# A nanobody against an acyl-CoA thioesterase, mutation by mutation

The target was an acyl-CoA thioesterase from a Deltaproteobacteria bacterium, possibly one domain of the full protein. The binding site lay across several strands and an adjoining loop, a surface mixing charged side chains with small hydrophobic patches. The binder was a nanobody of 113 residues.

Target sequence: MSESARKHRYLYRIPLYEIDLGNALYHGNYFHLFEIARDDFWRSIGFPYSRIMEGRMHLTIVESHCRYRKPLYYDEEVQITTSVNKIGSRSIILHQEIIRPEKEELCTEATINMVCVTFEGKPTLLPDDFKRLLKNWIMGQE

Starting nanobody: QVQLQESGGGLVQPGGSLRLSCAASGTDGDLQYAGWYRQAPGKERELVASITSGGRTKYAESVEGRFTISRDNVKNTLYLQMNSLKPEDTAMYYCRDLIYMSWGQGTQVTVSS

All structures and changes in binding described here were predicted by computation, and none was measured. Residues are numbered sequentially along each chain, without an antibody numbering scheme. Mutations always belong to the nanobody, and each mutant was compared with the parent, the best design up to that point.

In the starting model, the nanobody's CDR1 and CDR2 loops met the target around Leu11, Glu77 and Glu102, while CDR3 lay against Gln79, Pro101 and Glu104. Framework residues also reached the target's Glu102.

## Y33D

Y33D sharply decreased predicted affinity. In CDR1, Tyr33 had packed against the target's Leu11, Glu77, Pro101 and Glu102, hydrogen bonding to Glu102 and the Glu77 backbone. The mutant could not be placed confidently on the target. Aspartate probably suffered both from losing the ring and from bringing a negative charge near the glutamates. The starting design remained the parent.

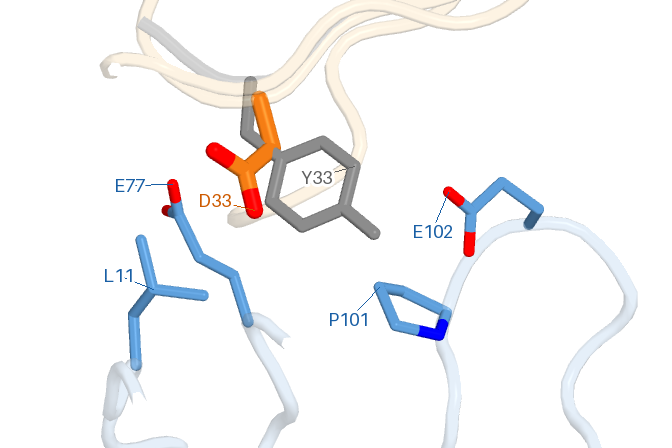
Y33D laid onto the parent's pose, with the old side chain gray, the new one orange and the target's Leu11, Glu77, Pro101 and Glu102 blue. Here and below, any dashes link polar atoms that lie close in one sampled model; the discussion ignores those that don't recur across predictions.

## K58N and L98H

With K58N and L98H, the design ranked worse. Lys58 in CDR2 had only grazed the target's Glu102, while Leu98 in CDR3 had packed on Pro101 and Glu102 and bonded to Gln79 through its backbone. No reliable pose emerged. Removing a positive charge near a glutamate and making a hydrophobic contact more polar were both plausible costs, and the pair was dropped.

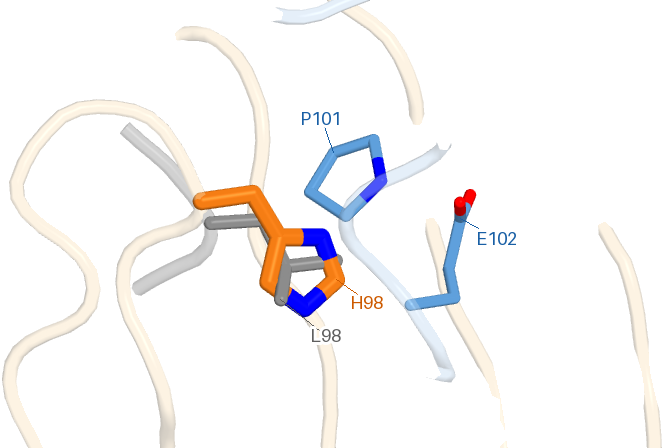
L98H beside the target's Pro101 and Glu102.

## S53N

S53N left predicted affinity essentially unchanged. Ser53 in CDR2 had hydrogen bonded to the target's Glu77 through both backbone and side chain. Asparagine kept the backbone bond and exchanged the other for packing on the target's Leu11. The trade seemed to be even, and the parent kept serine.

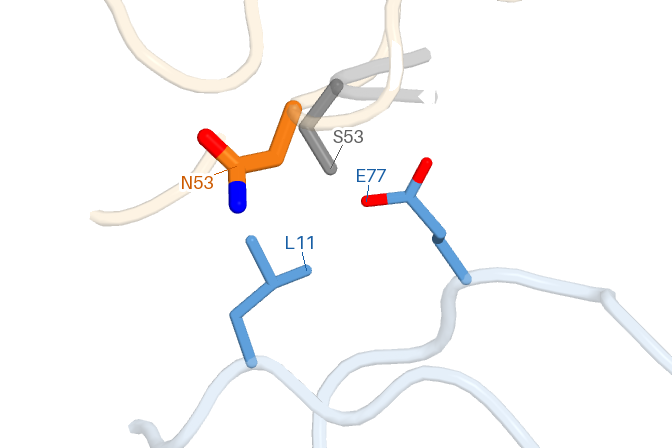
S53N with the target's Leu11 and Glu77.

## Y33I and R56N

The mutant carrying Y33I and R56N ranked about level with the parent. Of the tyrosine's contacts, Ile33 kept only the packing on the target's Leu11. In CDR2, Arg56 had hydrogen bonded to the target's Asp75 backbone, whereas Asn56 scarcely reached that residue. The nanobody's Ser50 also lost its hold on Glu102, and Thr52 its bond to Glu77. The contacts did not explain why so much loss cost so little. Neither mutation was kept.

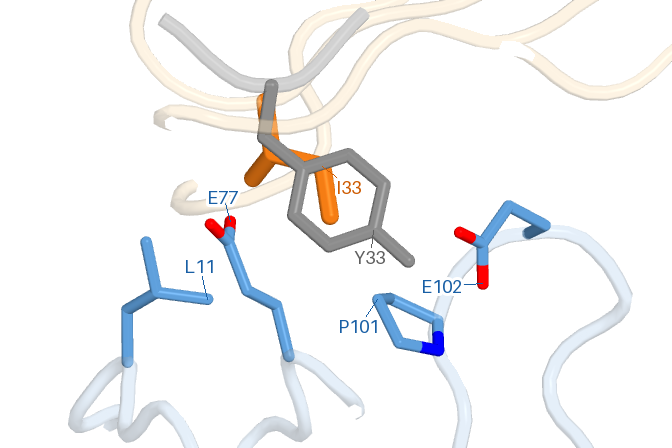
Y33I among the target's Leu11, Glu77, Pro101 and Glu102.

## Y33T and I99T

Combining Y33T with I99T caused a large decrease in predicted affinity. The nanobody's Ile99, in CDR3, had packed on the target's Leu11 and made a backbone hydrogen bond to Gln79. Both mutations put a small polar side chain where a larger one had covered Leu11, which may explain why no dependable pose was found. The parent stayed as it was.

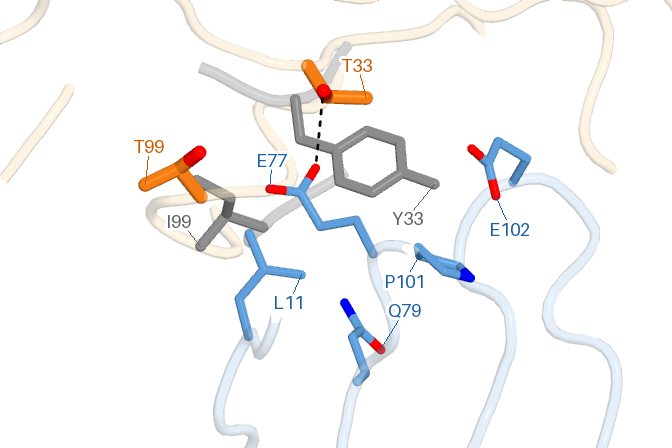
Y33T and I99T with the target's Leu11, Glu77, Gln79, Pro101 and Glu102.

## I99P

I99P ranked far worse and was discarded. Its pose was too uncertain to show what became of the contacts with the target's Leu11 and Gln79. Proline has no backbone NH and restricts the shape of a loop, so it may have disrupted the main-chain geometry needed to bond to Gln79.

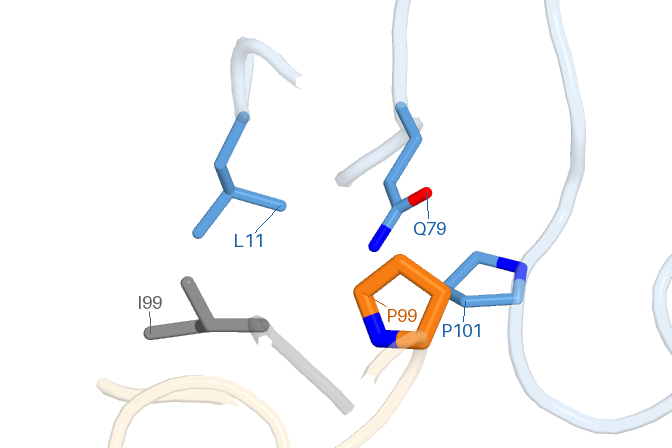
I99P overlaid on the parent's pose, near the target's Leu11, Gln79 and Pro101.

## I99V

Predicted affinity increased with I99V. Valine, one carbon smaller than isoleucine, kept the backbone bond to the target's Gln79 but no longer packed on Leu11. Elsewhere, the nanobody's Lys58 gained a salt bridge to Glu102, and Tyr33 lost its bond to the Glu77 backbone. The smaller side chain may have let the nanobody settle differently, a reminder that a mutation can act away from its own position. This mutant became the parent.

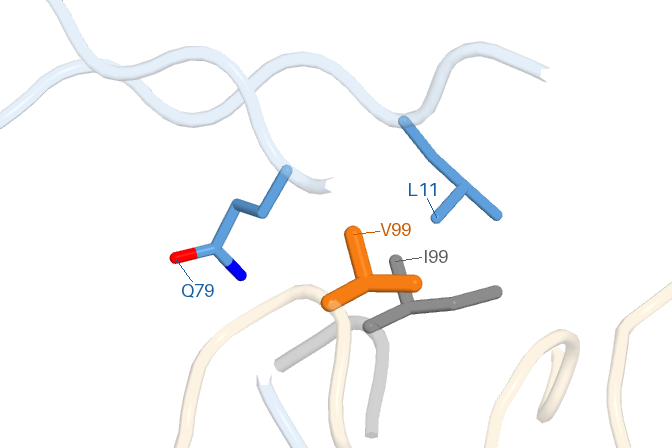
I99V with the target's Leu11 and Gln79.

## Y33V and L98F

Together, Y33V and L98F ranked much worse. Phe98 preserved the leucine's contacts with the target's Gln79, Pro101 and Glu102, but Val33 packed only on Leu11. The nanobody's Ser50 let go of Glu102, and Thr52 lost its bond to Glu77. Similar losses had accompanied Y33I and R56N without penalty, so they alone did not account for this result. The pair was set aside.

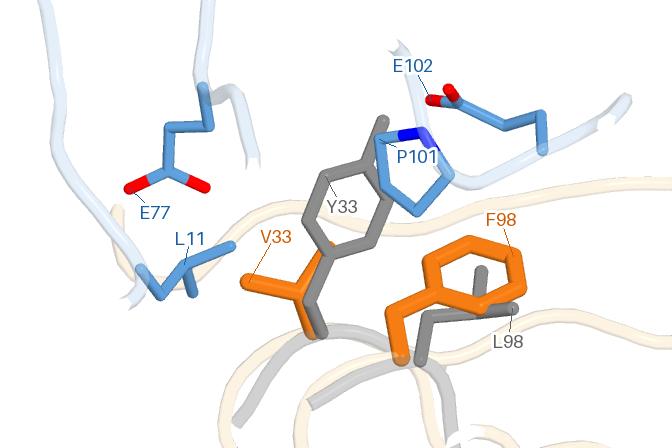
Y33V and L98F against the target's Leu11, Glu77, Pro101 and Glu102.

## Y33F and S50N

A steep decrease in predicted affinity followed Y33F and S50N. Tyr33 and the CDR2 residue Ser50 had each packed on the target's Glu102 and hydrogen bonded to it. Phenylalanine retains the ring without the hydroxyl, and asparagine is bulkier than serine, so the pair probably disturbed the hydrogen bonding around that carboxylate. The mutant lacked a trustworthy pose and was not kept.

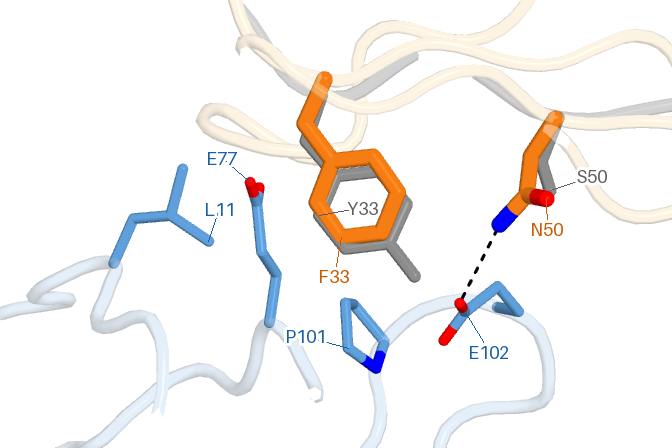
Y33F and S50N near the target's Leu11, Glu77, Pro101 and Glu102.

## G54D and M101F

The design with G54D and M101F ranked better. In CDR2, Gly54 had made a backbone bond to the target's Glu77, and Asp54 instead formed a salt bridge to Arg13. In CDR3, Phe101 kept the methionine's packing on the target's Gln79, Pro101 and Glu104 but left Arg9, which the nanobody's Tyr100 now covered. The nanobody's Gln32 gained packing on Leu11, while Thr52 lost its bond to Glu77.

The new charge pair, the rigid ring or both could have supplied the gain. Both mutations were carried into the new parent.

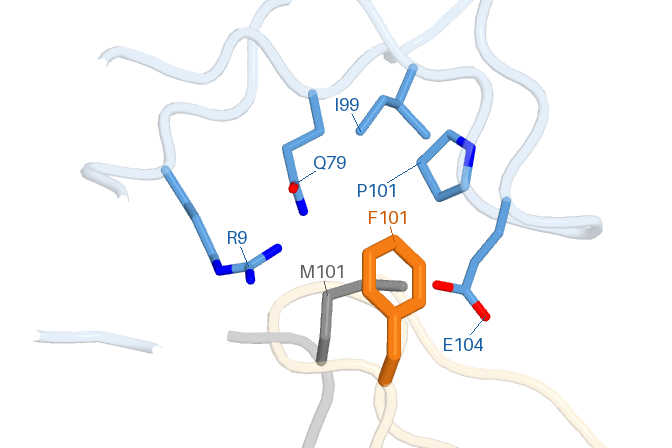
M101F with the target's Arg9, Gln79, Ile99, Pro101 and Glu104.

## F101L

F101L decreased predicted affinity greatly. Phenylalanine had rested on the target's Gln79, Pro101 and Glu104, and the leucine mutant had no well-defined pose. Hydrophobicity alone was evidently insufficient. Since methionine had also supported a pose, this patch may need more reach than a short, branched side chain offers. Phenylalanine stayed.

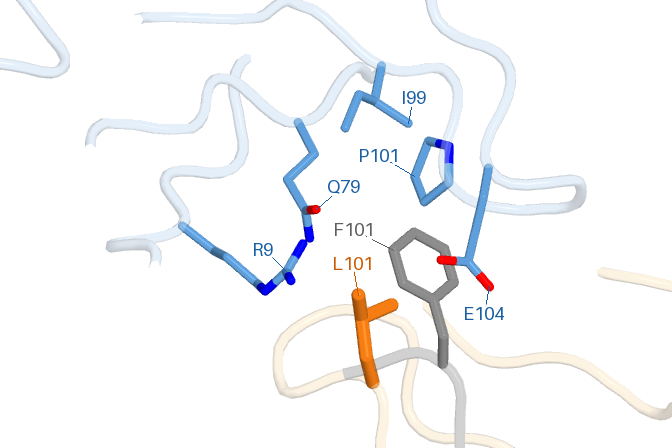
F101L beside the target's Arg9, Gln79, Ile99, Pro101 and Glu104.

## D54R and F101P

The pairing of D54R and F101P ranked far below the parent. Arginine put a positive charge where Asp54 had paired with the target's Arg13, and proline removed the ring that had lain on Gln79, Pro101 and Glu104. Either change could explain the absence of a reliable pose, and neither was retained.

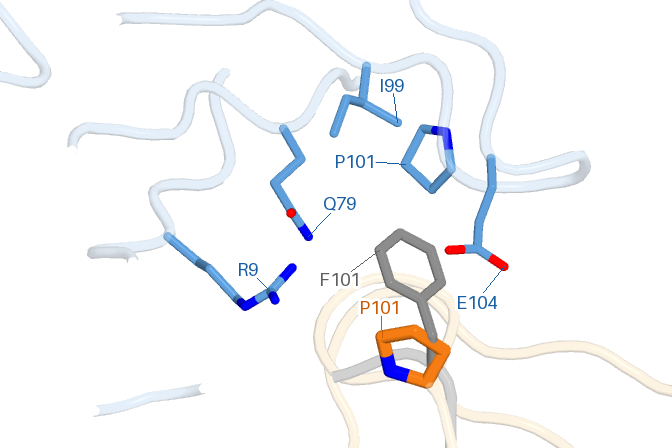
F101P laid onto the parent's pose, with the target's Arg9, Gln79, Ile99, Pro101 and Glu104.

## T52V and L98Y

With T52V and L98Y, predicted affinity decreased steeply. Thr52 in CDR2 had packed on the target's Glu77, and Leu98 on Pro101 and Glu102. Valine removed a hydroxyl beside a carboxylate, while tyrosine added bulk against the target's loop. The pose was uncertain, leaving both explanations open. The parent was unchanged.

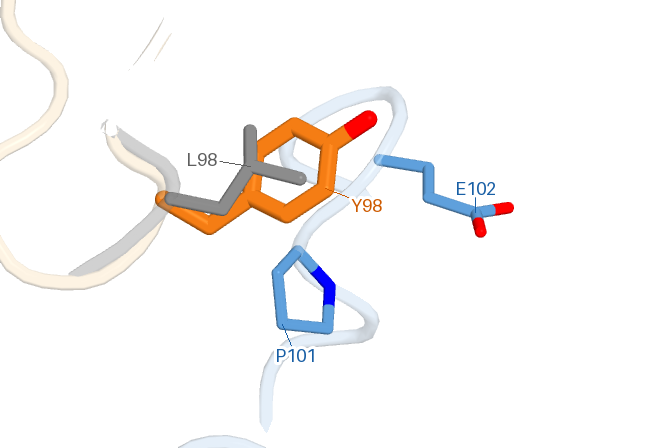
L98Y overlaid on the parent's pose beside the target's Pro101 and Glu102.

## S50T and Y100H

S50T with Y100H ranked worse. Thr50 lost the serine's hydrogen bond and hardly met the target's Glu102, and His100 only brushed Arg9, where tyrosine had packed. The nanobody's Ser53 lost its bonds to Glu77, and Leu98 its packing on Glu102. A new salt bridge from Arg56 to the target's Glu77 apparently did not compensate. Even conservative changes could loosen contacts across the interface, and these were dropped.

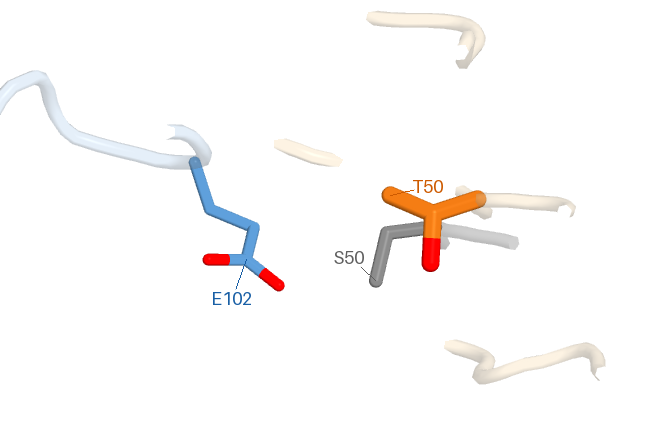
S50T next to the target's Glu102.

## S53Y and L98G

Predicted affinity decreased heavily for S53Y and L98G. A large ring replaced the serine that had hydrogen bonded to the target's Glu77, and glycine removed the side chain covering Pro101 and Glu102. Crowding at one position and a gap at the other were plausible causes, though no confident placement was available to check them. The pair was rejected.

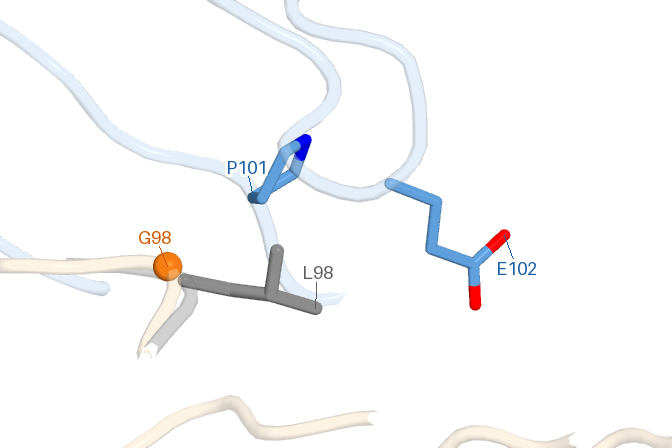
L98G laid onto the parent's pose near the target's Pro101 and Glu102.

## R56H and L98W

The R56H and L98W mutant ranked much worse. In this parent, Arg56 formed a salt bridge and a hydrogen bond with the target's Asp75 and packed against both it and the like-charged Arg13. Histidine is shorter and mostly neutral, and tryptophan may have been too large for the leucine's place on the target's Pro101 and Glu102. The mutant had no reliable pose and went no further.

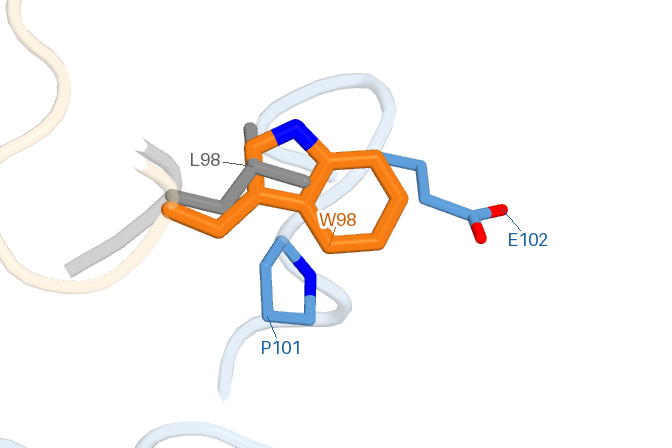
L98W overlaid on the parent's pose with the target's Pro101 and Glu102.

## Q32M and L98S

Q32M and L98S brought a large decrease in predicted affinity, with no clear pose. Gln32 in CDR1 had packed on the target's Leu11, a role methionine could in principle fill. Serine offered little to cover the target's Pro101 and Glu102, making it the likelier cause, although it was not tested alone. The parent was retained.

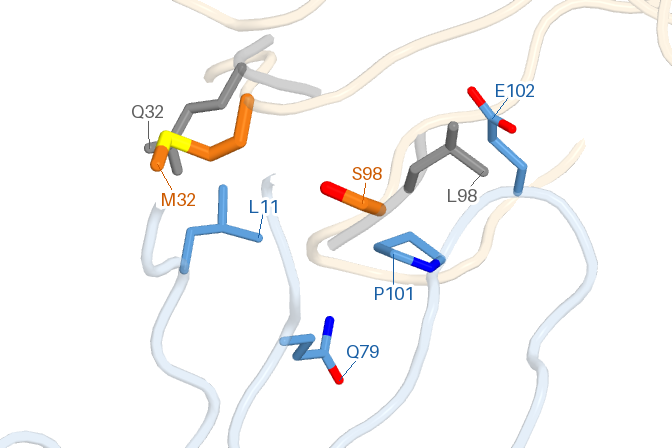
Q32M and L98S with the target's Leu11, Gln79, Pro101 and Glu102.

## Q32R and T52N

Q32R and T52N together increased predicted affinity. Arg32 made only glancing contact with the target's Leu11, where glutamine had packed. Asn52 kept the threonine's packing on the target's Glu77 and added a hydrogen bond to it. That bond was the most visible gain, but the arginine's charge might also have suited this acidic site. Both mutations were kept.

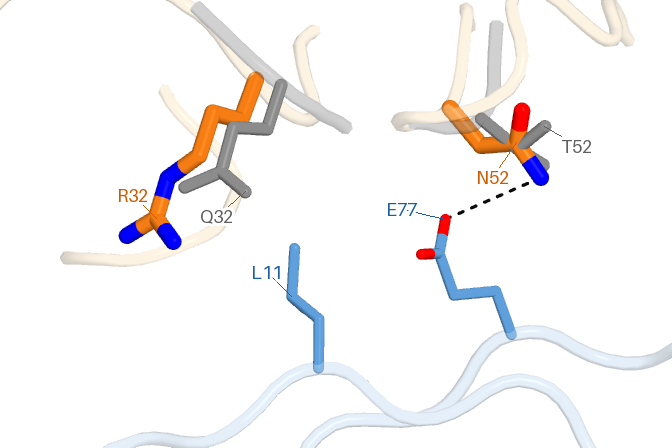
Q32R and T52N with the target's Leu11 and Glu77.

## The final design

That last mutant was the best overall. It carried Q32R, T52N, G54D, I99V and M101F, ranked far better than the start and had a confidently predicted interface.

Final nanobody: QVQLQESGGGLVQPGGSLRLSCAASGTDGDLRYAGWYRQAPGKERELVASINSDGRTKYAESVEGRFTISRDNVKNTLYLQMNSLKPEDTAMYYCRDLVYFSWGQGTQVTVSS

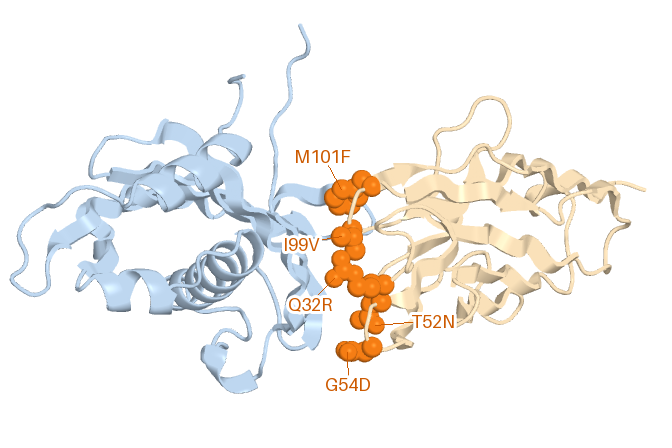
The final complex, with the target pale blue, the nanobody pale orange and the side chains that differ from the start as orange spheres.

## What this target wants from a binder

The predictions favored hydrogen bond donors and positive charges facing the target's acidic residues. The target's Glu102 was held by the nanobody's Tyr33, Ser50 and Lys58, with framework support from Tyr37 and Leu47. The target's Glu77 took bonds from Asn52 and Ser53, while its Asp75 and Glu104 paired with Arg56 and Arg96, respectively. Asp54 arrived with an improvement, but its bridge to the target's Arg13 was not evident in the final model.

In CDR3, the models favored hydrophobic side chains of particular shapes. Leu98 and Phe101 covered the target's Pro101, and Tyr100 lay on Arg9. Val99 bonded to the target's Gln79 through its backbone and, in the final model, also packed on Leu11.

The clearest things to avoid, each predicted to be costly on its own, were aspartate at nanobody position 33, proline at 99 and leucine at 101. Tyrosine was the safest choice at 33, although isoleucine was tolerated alongside R56N. Every mutant that replaced Leu98 ranked worse, but each carried a second mutation, so the predictions favored leucine there without showing it to be essential.